Fitting a minibinder to phosphoribosyl-dephospho-CoA transferase

How do you grip a surface that mixes oily side chains with charges of both signs? The site on phosphoribosyl-dephospho-CoA transferase from Alphaproteobacteria scatters arginines, lysine and acids among leucines and valines, so a binder has to cover nonpolar patches while accommodating their charged neighbours. Every structure here is computed, and every effect on binding is a judgement drawn from a prediction model's view of the interface, never a measurement.

Target sequence: MPDALGRHQMVRVAPAAWRTLLMRRPEYDGLPYVADWAERNWPLVVRRPAGGEAGIPMGLPLPPAQGKRRLSFVLEASALRAIAPPPRLAEAAPAASPEWQPTLRRLLDLDPEVRTFGSLAWQHLTGLPYLSPTSDIDLLWRLDGAPEALLAGLSTIASEAPMRIDGECLGAGGMAVQWRELAEGMPEILAKDARGVSLVARSDFLAGAGC

Starting binder, 94 residues: KKKKLSPKQAENLRNLLWVLSDDDDNWFITDDEFKEGLESLLELLDEDNKEIRKILKELIKGEADGIDKDEVKDKLDPSTKRKLMKKIVSLLEQ

Predicted structure:
Amino acid sequence: MPDALGRHQMVRVAPAAWRTLLMRRPEYDGLPYVADWAERNWPLVVRRPAGGEAGIPMGLPLPPAQGKRRLSFVLEASALRAIAPPPRLAEAAPAASPEWQPTLRRLLDLDPEVRTFGSLAWQHLTGLPYLSPTSDIDLLWRLDGAPEALLAGLSTIASEAPMRIDGECLGAGGMAVQWRELAEGMPEILAKDARGVSLVARSDFLAGAGC
Amino acid sequence: KKKKLSPKQAENLRNLLWVLSDDDDNWFITDDEFKEGLESLLELLDEDNKEIRKILKELIKGEADGIDKDEVKDKLDPSTKRKLMKKIVSLLEQ
């Protein structure tokens, strides 16, 4: 997998390449939105490879009204048009309900550069209804310095929020840890990277992140 | 530490670990593969893990006709999920 294609990265495919991909997947014929997905400039997301796949593993989650269907594709590197991180929360926030807005403002005050993935990101990017009344917000923080202020702020915001606040803190090499694990202060934490999940020392993860 | 991991058990545990650790990045793992992960973990746990074994037995028994991995994930409290994941990582890293 190319170095730029880490967890949560989103990619776009030229419409001609997309039509070629769909010709190889007749089981996806007739599904809503899929045929013109690329023409609408909507992205795919990087997923973990299944065994025996040759190429870049990509996914397309349909809105919940389509039964939470998750479509799977394998792409050749030559088909990629663009690679981007998930959207910034500041860009995606208008797609969220009014009830979320005070909490989103607090999250942005805490870290203006925070990004979002999951349902809010997809609703922002497509305009389709991915969010439900019981949706979580999924956030992605890049650790850069003293994480304790971030984690304390997150704990306070989460205790008062109308939704569950999930998300990952990114360290070196695309390694990520759930924010609550860092907030707990345990000496060993679960970290995820492109290779899988491992148990690492909290201090090693933070040092790698520049903390 | 007397347990030995077959290649199949290791694959089953990796699938289970991935599902428990990431809500959105597990869509290539089927409900059957998730169940195989639970079964493999149960086989590998010894008597010192009675609480975890009981939880796994209840999860497997309750879903005998078809496990729904998303539903199981939602039933597990974060502390139990963390205990399971740490145990799986420990078994894989032997």
């Amino acid at each position: 997998m190319p170095d730029a294609l880490g967890r949560h990265q989103m990619v776009r495919v030229a419409p001609a390449a997309w039509r070629t991909l769909l010709m190889r997947r007749p089981e996806y014929d007739g599904l809503p939105y899929v045929a013109d997905w690329a023409e609408r400039n909507w992205p795919l997301v990087v997923r973990r490879p299944a065994g025996g796949e040759a190429g870049i593993p990509m996914g397309l989650p349909l809105p919940p009204a389509q039964g939470k269907r998750r479509l799977s594709f394998v792409l050749e590197a030559s088909a990629l048009r663009a690679i981007a991180p998930p959207p910034r929360l500041a860009e995606a926030a208008p797609a969220a309900s009014p009830e979320w807005q005070p909490t989103l403002r607090r999250l942005l005050d805490l870290d203006p550069e925070v990004r979002t993935f999951g349902s809010l990101a997809w609703q922002h990017l497509t305009g389709l209804p991915y969010l439900s009344p019981t949706s979580d917000i999924d956030l992605l923080w890049r650790l850069d310095g003293a994480p304790e202020a971030l984690l304390a702020g997150l704990s306070t915001i989460a205790s008062e929020a109308p939704m569950r606040i999930d998300g990952e803190c990114l360290g070196a090499g695309g390694m990520a840890v759930q924010w609550r694990e860092l907030a707990e202060g345990m000496p060993e934490i679960l970290a995820k990277d492109a290779r899988g999940v491992s148990l690492v020392a909290r201090s090693d993860f933070l040092a790698g992140a520049g903390c | 530490k007397k347990k030995k991991l077959s290649p199949k058990q290791a694959e089953n545990l990796r699938n289970l670990l991935w599902v428990l650790s990431d809500d959105d990045d597990n869509w290539f793992i089927t409900d059957d593969e998730f169940k195989e992960g639970l079964e493999s973990l149960l086989e590998l746990l010894d008597e010192d893990n009675k609480e975890i074994r009981k939880i796994l037995k209840e999860l497997i028994k309750g879903e005998a006709d078809g496990i729904d991995k998303d539903e199981v994930k939602d039933k597990l409290d974060p502390s139990t999920k963390r205990k399971l994941m740490k145990k799986i990582v420990s078994l894989l890293e032997q």

The binder begins by touching the target with its first helix, the following loop and its fifth helix. Mutations always refer to the binder, and each mutant is built from and compared with the incumbent, the best design so far.

What happens with D22L and R82E? Loop residue D22 has no stable partner, while R82, in helix 5, forms salt bridges with target E181 and E184.

Result: The pair is predicted to be damaging, and the model cannot place the binder with confidence. Putting an acid beside two glutamates is a plausible cause, though D22L may contribute.

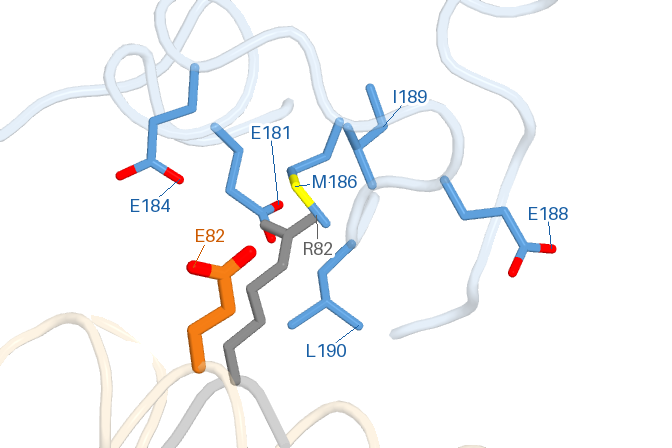
R82E near target E181 and E184, with the old side chain gray, the new one orange and target residues blue. The close-ups each come from a single predicted structure, whose polar contacts are dashed; the text follows the consensus of the predictions, so the two can differ.

What about A10K in helix 1 and D68G in a loop? Neither original residue keeps contact with the target.

Result: The model finds binding about equally likely. Both replacements also stay clear of the target, which may explain the indifference.

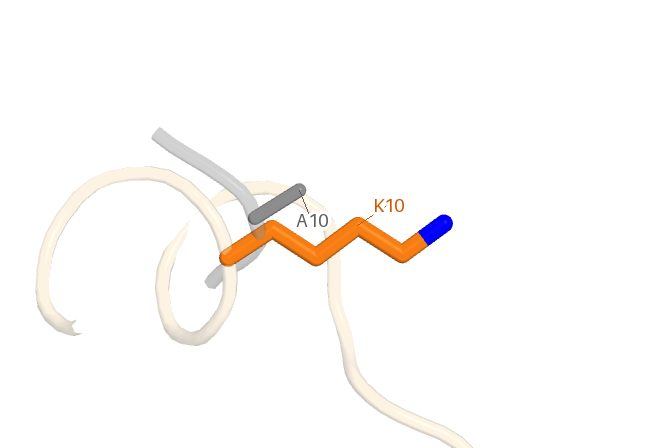
A10K, with no target residue close enough to draw.

How do S21A, F28Y, M85I and V89D fare together? S21, in helix 1, makes a backbone hydrogen bond with target K192, and loop residue F28 lies against target R48 and A50. In helix 5, M85 covers target L190, and V89 meets target S198 and L199.

Result: This mutant is less likely to bind, by the model. Y28 and I85 keep their partners, but A21 loses the hydrogen bond and D89 only grazes the target. Placing a charge on a nonpolar patch makes V89D a reasonable suspect.

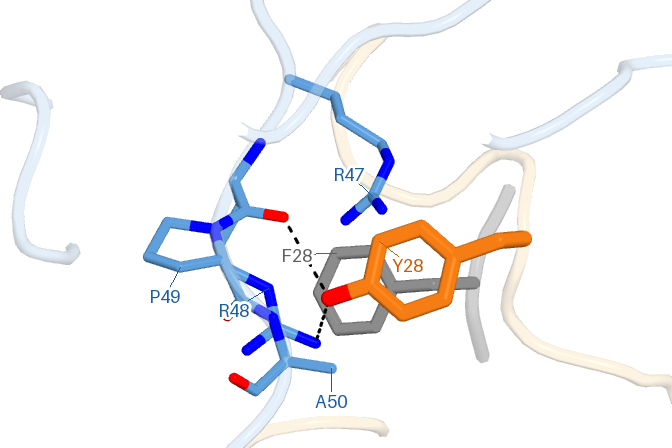
F28Y beside target R47, R48, P49 and A50.

What if F28Y comes with D22N instead? F28 rests on target R48 and A50, and D22 is unpartnered.

Result: The change is predicted to be tolerated. Y28 adds a hydrogen bond to the backbone of target P49, and N22 brushes target K192. Tyrosine therefore seems an unlikely culprit in the previous mutant.

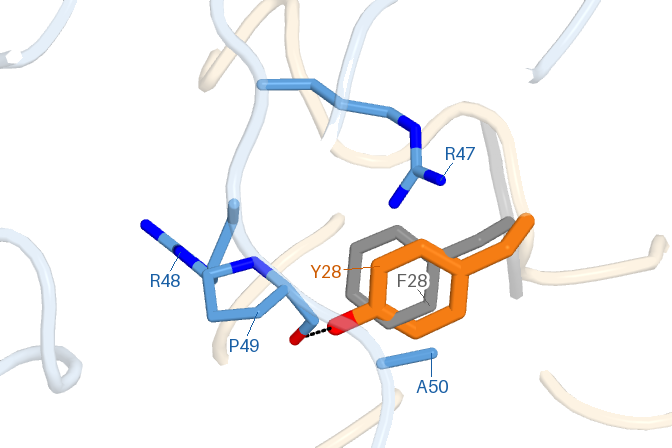
F28Y alongside target R48, P49 and A50.

Where does the nonpolar set F28L, R82F, M85I and V89I lead? The original residues touch target R48 and A50, E181 and E184, L190, and S198 and L199, respectively.

Result: Predicted binding holds steady. L28 moves to target R47, the isoleucines maintain their packing, and F82 settles against target M186 and L199. Nonpolar contact can apparently stand in for the salt bridges of R82.

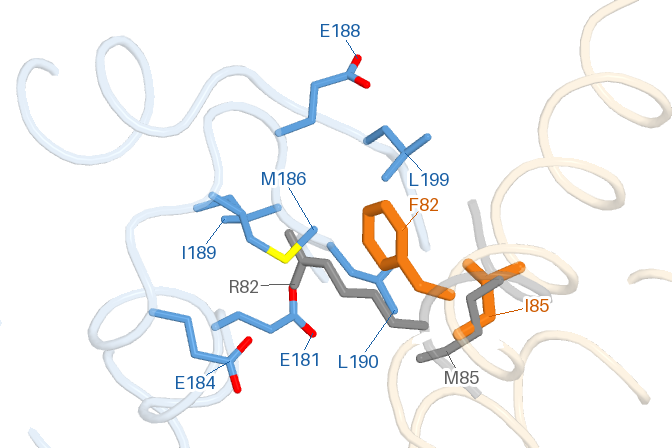
R82F and M85I near target E181, M186, L190 and L199.

How about L17M, K86T and E93D? L17, in helix 1, sits against target V197. In helix 5, K86 leans on target L199, and E93 skims target S198 and L199.

Result: These are predicted to be tolerated. M17 still covers target V197, perhaps enough to preserve that contact's value, while T86 and D93 contribute little or no contact.

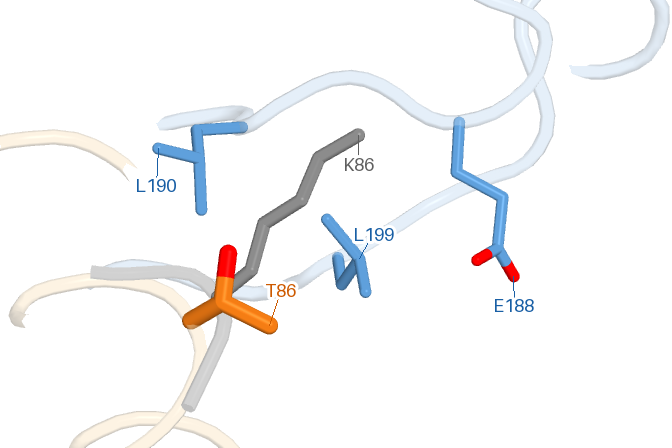
K86T near target E188, L190 and L199.

What do D22Q, D23K, W27R and E93S do? D22 and D23 lack stable contacts and E93 is marginal, but loop residue W27 nestles among target V45, R47, G59, L60, P61 and R70.

Result: The model rates binding less likely. The binder shifts and R27 finds no lasting partner, although Q22 reaches target K192 and K23 pairs with target D136. Arginine is probably a poor filling for a nonpolar pocket flanked by arginines.

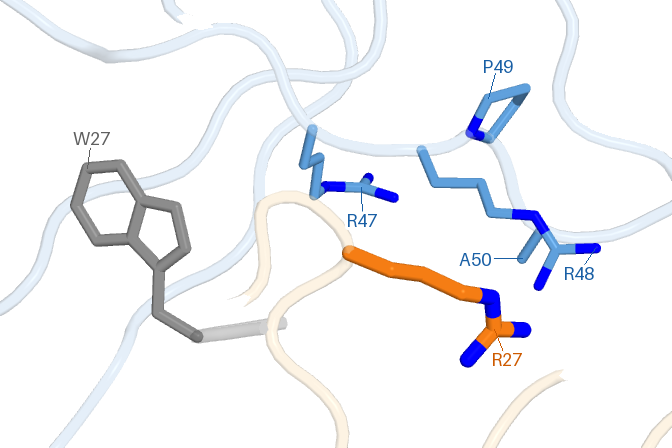
W27R near target R47, R48 and A50, with the old binder overlaid on the new pose.

And the loop mutations D24K, D25N and W27F? D24 lightly touches target R70, F117 and G118, D25 skirts target R7 and V46 to R48, and W27 occupies the pocket.

Result: The trio is predicted to be advantageous and becomes the incumbent. K24 forms a salt bridge with target D138 and meets target F117. N25 hydrogen-bonds to the backbone of target V46 and R48, while F27 retains the tryptophan's pocket contacts. Two loosely engaged acids have given way to specific polar interactions, a likely benefit, though no mutation is tested alone.

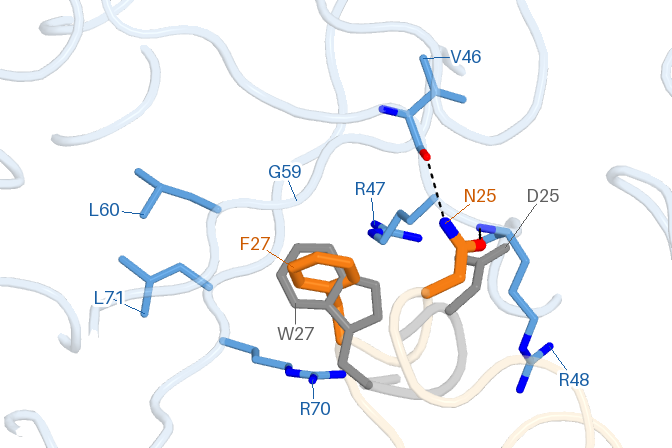
W27F and D25N among target V46, R47, R48, L60 and R70.

What follows from D23G and K24N? D23 now has a backbone hydrogen bond with target R70, and K24 pairs with target D138.

Result: The model expects damage. G23 loses contact, N24 cannot form the salt bridge, and binder N25 and N26 each lose a hydrogen bond. Removing the lysine may loosen the whole loop.

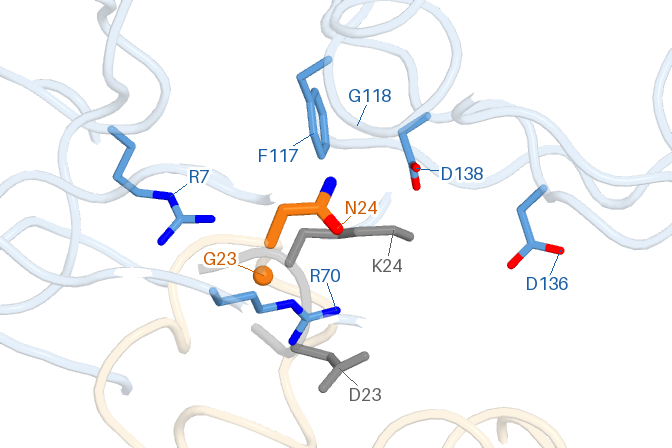
K24N and D23G near target R70, F117 and D138.

How does the incumbent respond to L17A and F28L? L17 touches target V197, and F28 spans target R48, P49 and A50.

Result: Binding becomes less likely in the model. A17 still reaches target V197, and L28 meets target R47 and A50. Since F28L appeared in a tolerated mutant, alanine may simply offer too little surface.

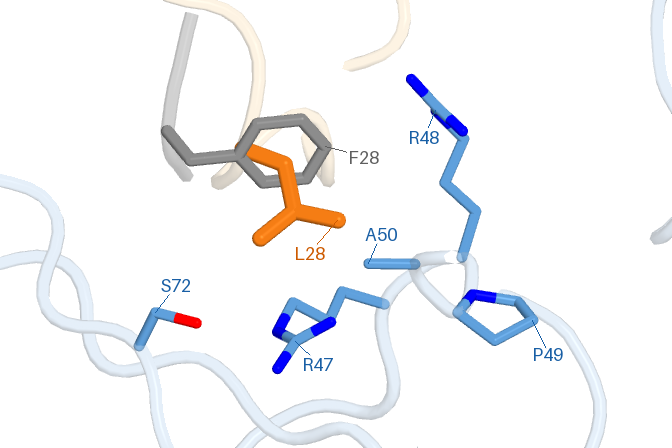
F28L beside target R47, R48 and A50.

What comes of N15D, D23S and E93M? N15, in helix 1, grazes target R48, D23 bonds to target R70, and E93 brushes target S198 and L199.

Result: The combination is predicted to be damaging. D15 gains a salt bridge with target R48, S23 keeps the backbone bond, and M93 is out of contact. Binder N25 and N26 again lose hydrogen bonds, which may outweigh the new charge pair.

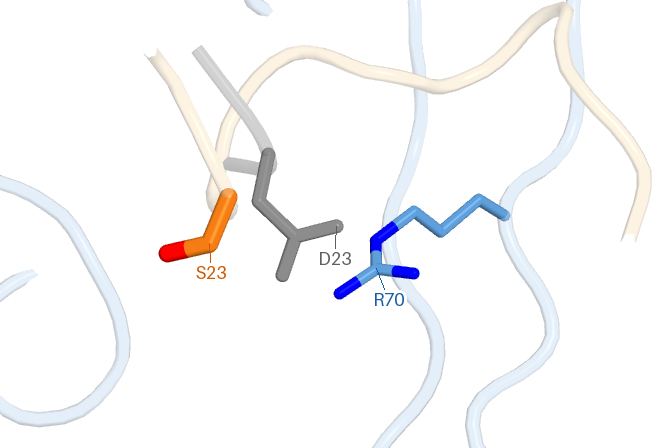
D23S next to target R70.

What about S21R, N25H and P78G? S21 bonds to target K192, N25 to the backbone of target V46 and R48, and P78 in helix 5 has no partner.

Result: This mutant is far less likely to bind, by the model. Yet R21 hydrogen-bonds to the backbone of target A176 and L190, and H25 to that of target H8, V46 and R48. These contacts do not explain so large a decline.

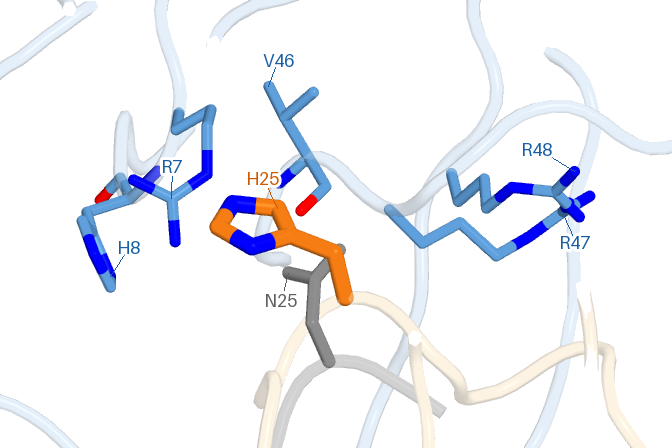
N25H among target R7, H8, V46, R47 and R48.

How do L17I and V89R play out? L17 rests on target V197, and V89 on neighbouring S198 and L199.

Result: The pair is predicted to be severely damaging, with no reliable bound arrangement. L17I is not separately tested, but both charged replacements at position 89 accompany losses while isoleucine was tolerated, suggesting that this spot needs a nonpolar residue.

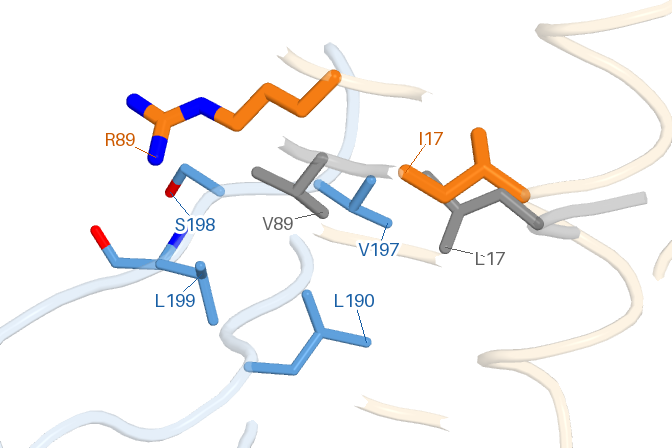
V89R and L17I near target L190, V197, S198 and L199.

What is the effect of S21D, N26Y and F28E? S21 and loop residue N26 make backbone hydrogen bonds with target K192 and R70, respectively, and F28 covers target R48 to A50.

Result: The model judges them tolerated, although the binder repositions. Y26 takes over the aromatic pocket, D21 forms salt bridges with target R48 and K192, and E28 loses contact. Keeping a ring in the pocket may be what makes this arrangement comparable.

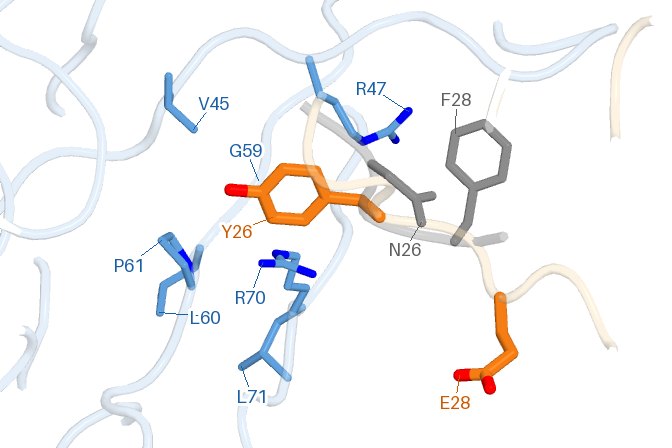
N26Y and F28E with target V45, R47, L60, P61 and R70.

What about F28T and K86R? F28 lies along target R48 to A50, and K86 against target L190 and L199.

Result: This mutant is more likely to bind, by the model, and takes over as incumbent. T28 touches target R47 and A50. R86 keeps the leucine contacts while adding a salt bridge with target E181 and a hydrogen bond to the backbone of target E188. Arginine's reach plausibly helps, though the two mutations share the credit.

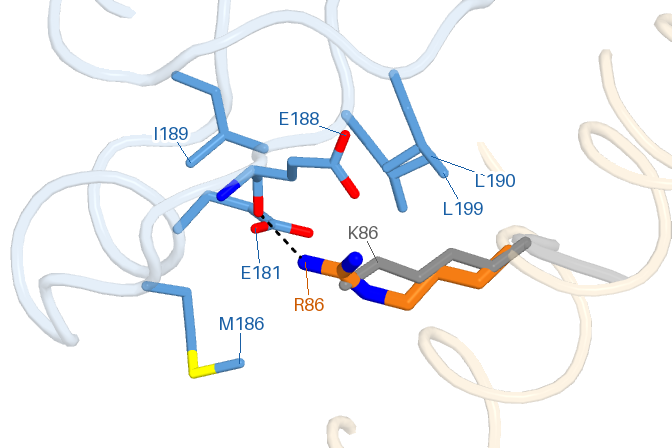
K86R among target E181, E188, L190 and L199.

How do P7D, L17V, D23G and V72T fare? P7 in helix 1 and V72 in helix 4 make no stable contacts, L17 meets target V197, and D23 now only grazes target R70.

Result: All four carry forward, since the set is predicted to be advantageous. V17 and G23 keep the same partners, D7 and T72 have none, and binder E93 gains a hydrogen bond to the backbone of target L199. The contacts offer no clear cause. D23G's presence here does point toward K24N as the earlier liability.

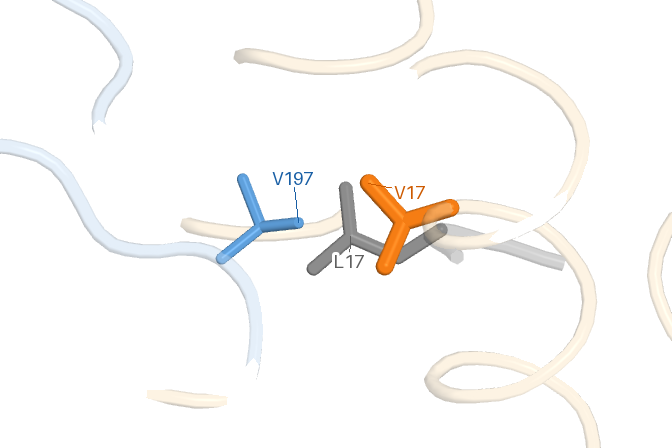
L17V against target V197.

What happens with R14L, D70E, R82D and E93D? R14 in helix 1 and D70 in helix 4 brush target R48 and R70, respectively. R82 pairs with target E181 and E184, and E93 bonds to target L199.

Result: The prediction is for damage. L14 and D93 lose contact, E70 remains marginal, and D82 sits close to the like charge of target E181. As with R82E, repulsion is a likely contributor.

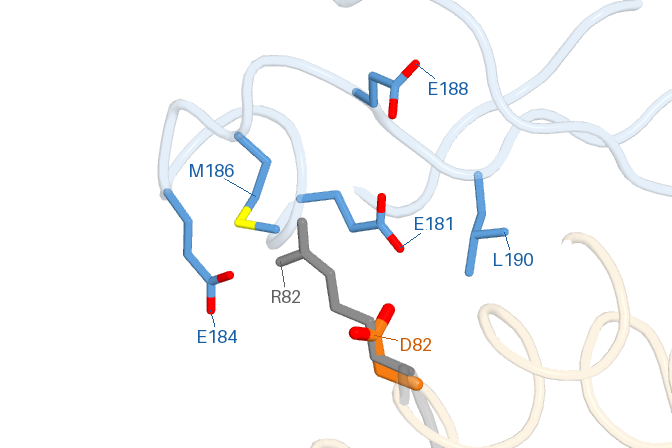
R82D near target E181 and E184.

What about K24R, N26W and D74Y? K24 pairs with target D138, N26 bonds to target R70, and D74 in helix 4 skims target R164.

Result: Binding is far less likely, by the model. R24 ends up near the positive target R70 instead of D138, W26 hardly engages, Y74 touches nothing steadily, and binder N25 loses its bond to target V46. The bulkier residues may disrupt the loop's fit.

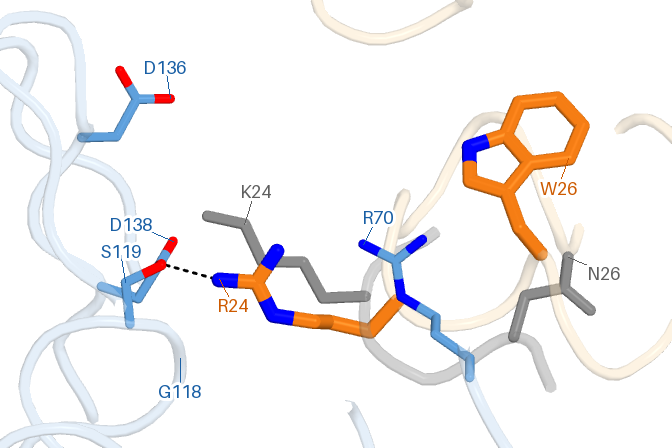
K24R and N26W near target R70, D136 and D138.

The best design overall carries P7D, L17V, D23G, D24K, D25N, W27F, F28T, V72T and K86R. Its interface is confidently modelled, and it is predicted to be far more likely to bind than the start.

Final sequence: KKKKLSDKQAENLRNLVWVLSDGKNNFTITDDEFKEGLESLLELLDEDNKEIRKILKELIKGEADGIDKDETKDKLDPSTKRKLMRKIVSLLEQ

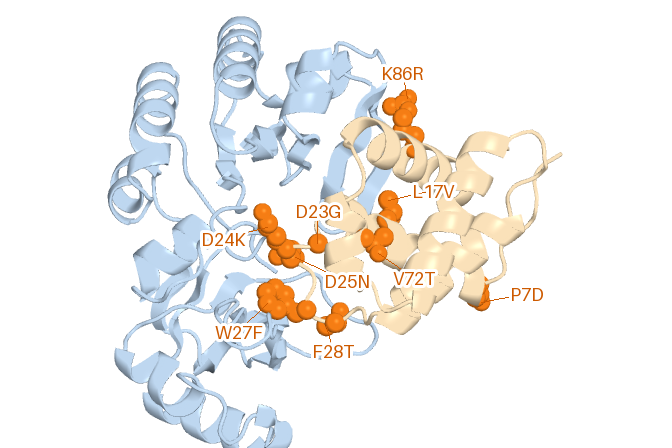
The final complex, with the target pale blue, the binder pale orange and changed side chains as orange spheres.

For this target, the predictions favor an aromatic ring, here binder F27, in the pocket formed by target V45, R47, G59, L60, P61 and R70. Around it they favor a loop with specific polar partners: K24 for target D138, N25 for the backbone of target V46 and R48, and N26 for target R70. Binder S21 and D22 engage target K192, while position 28 accepts varied side chains.

They also favor nonpolar cover for target L190, V197 and L199, supplied by binder V17, M85 and V89, with the unmutated W18 reaching from target V197 to R48. Arginines at binder positions 82 and 86 suit the glutamate-rich edge of the site.

Although the mutations came in groups, the predictions argue against acids at binder position 82, either charge at 89, arginine at 27, alanine at 17 and replacing K24. They also suggest caution over new contacts that come at the expense of the loop's hydrogen bonds.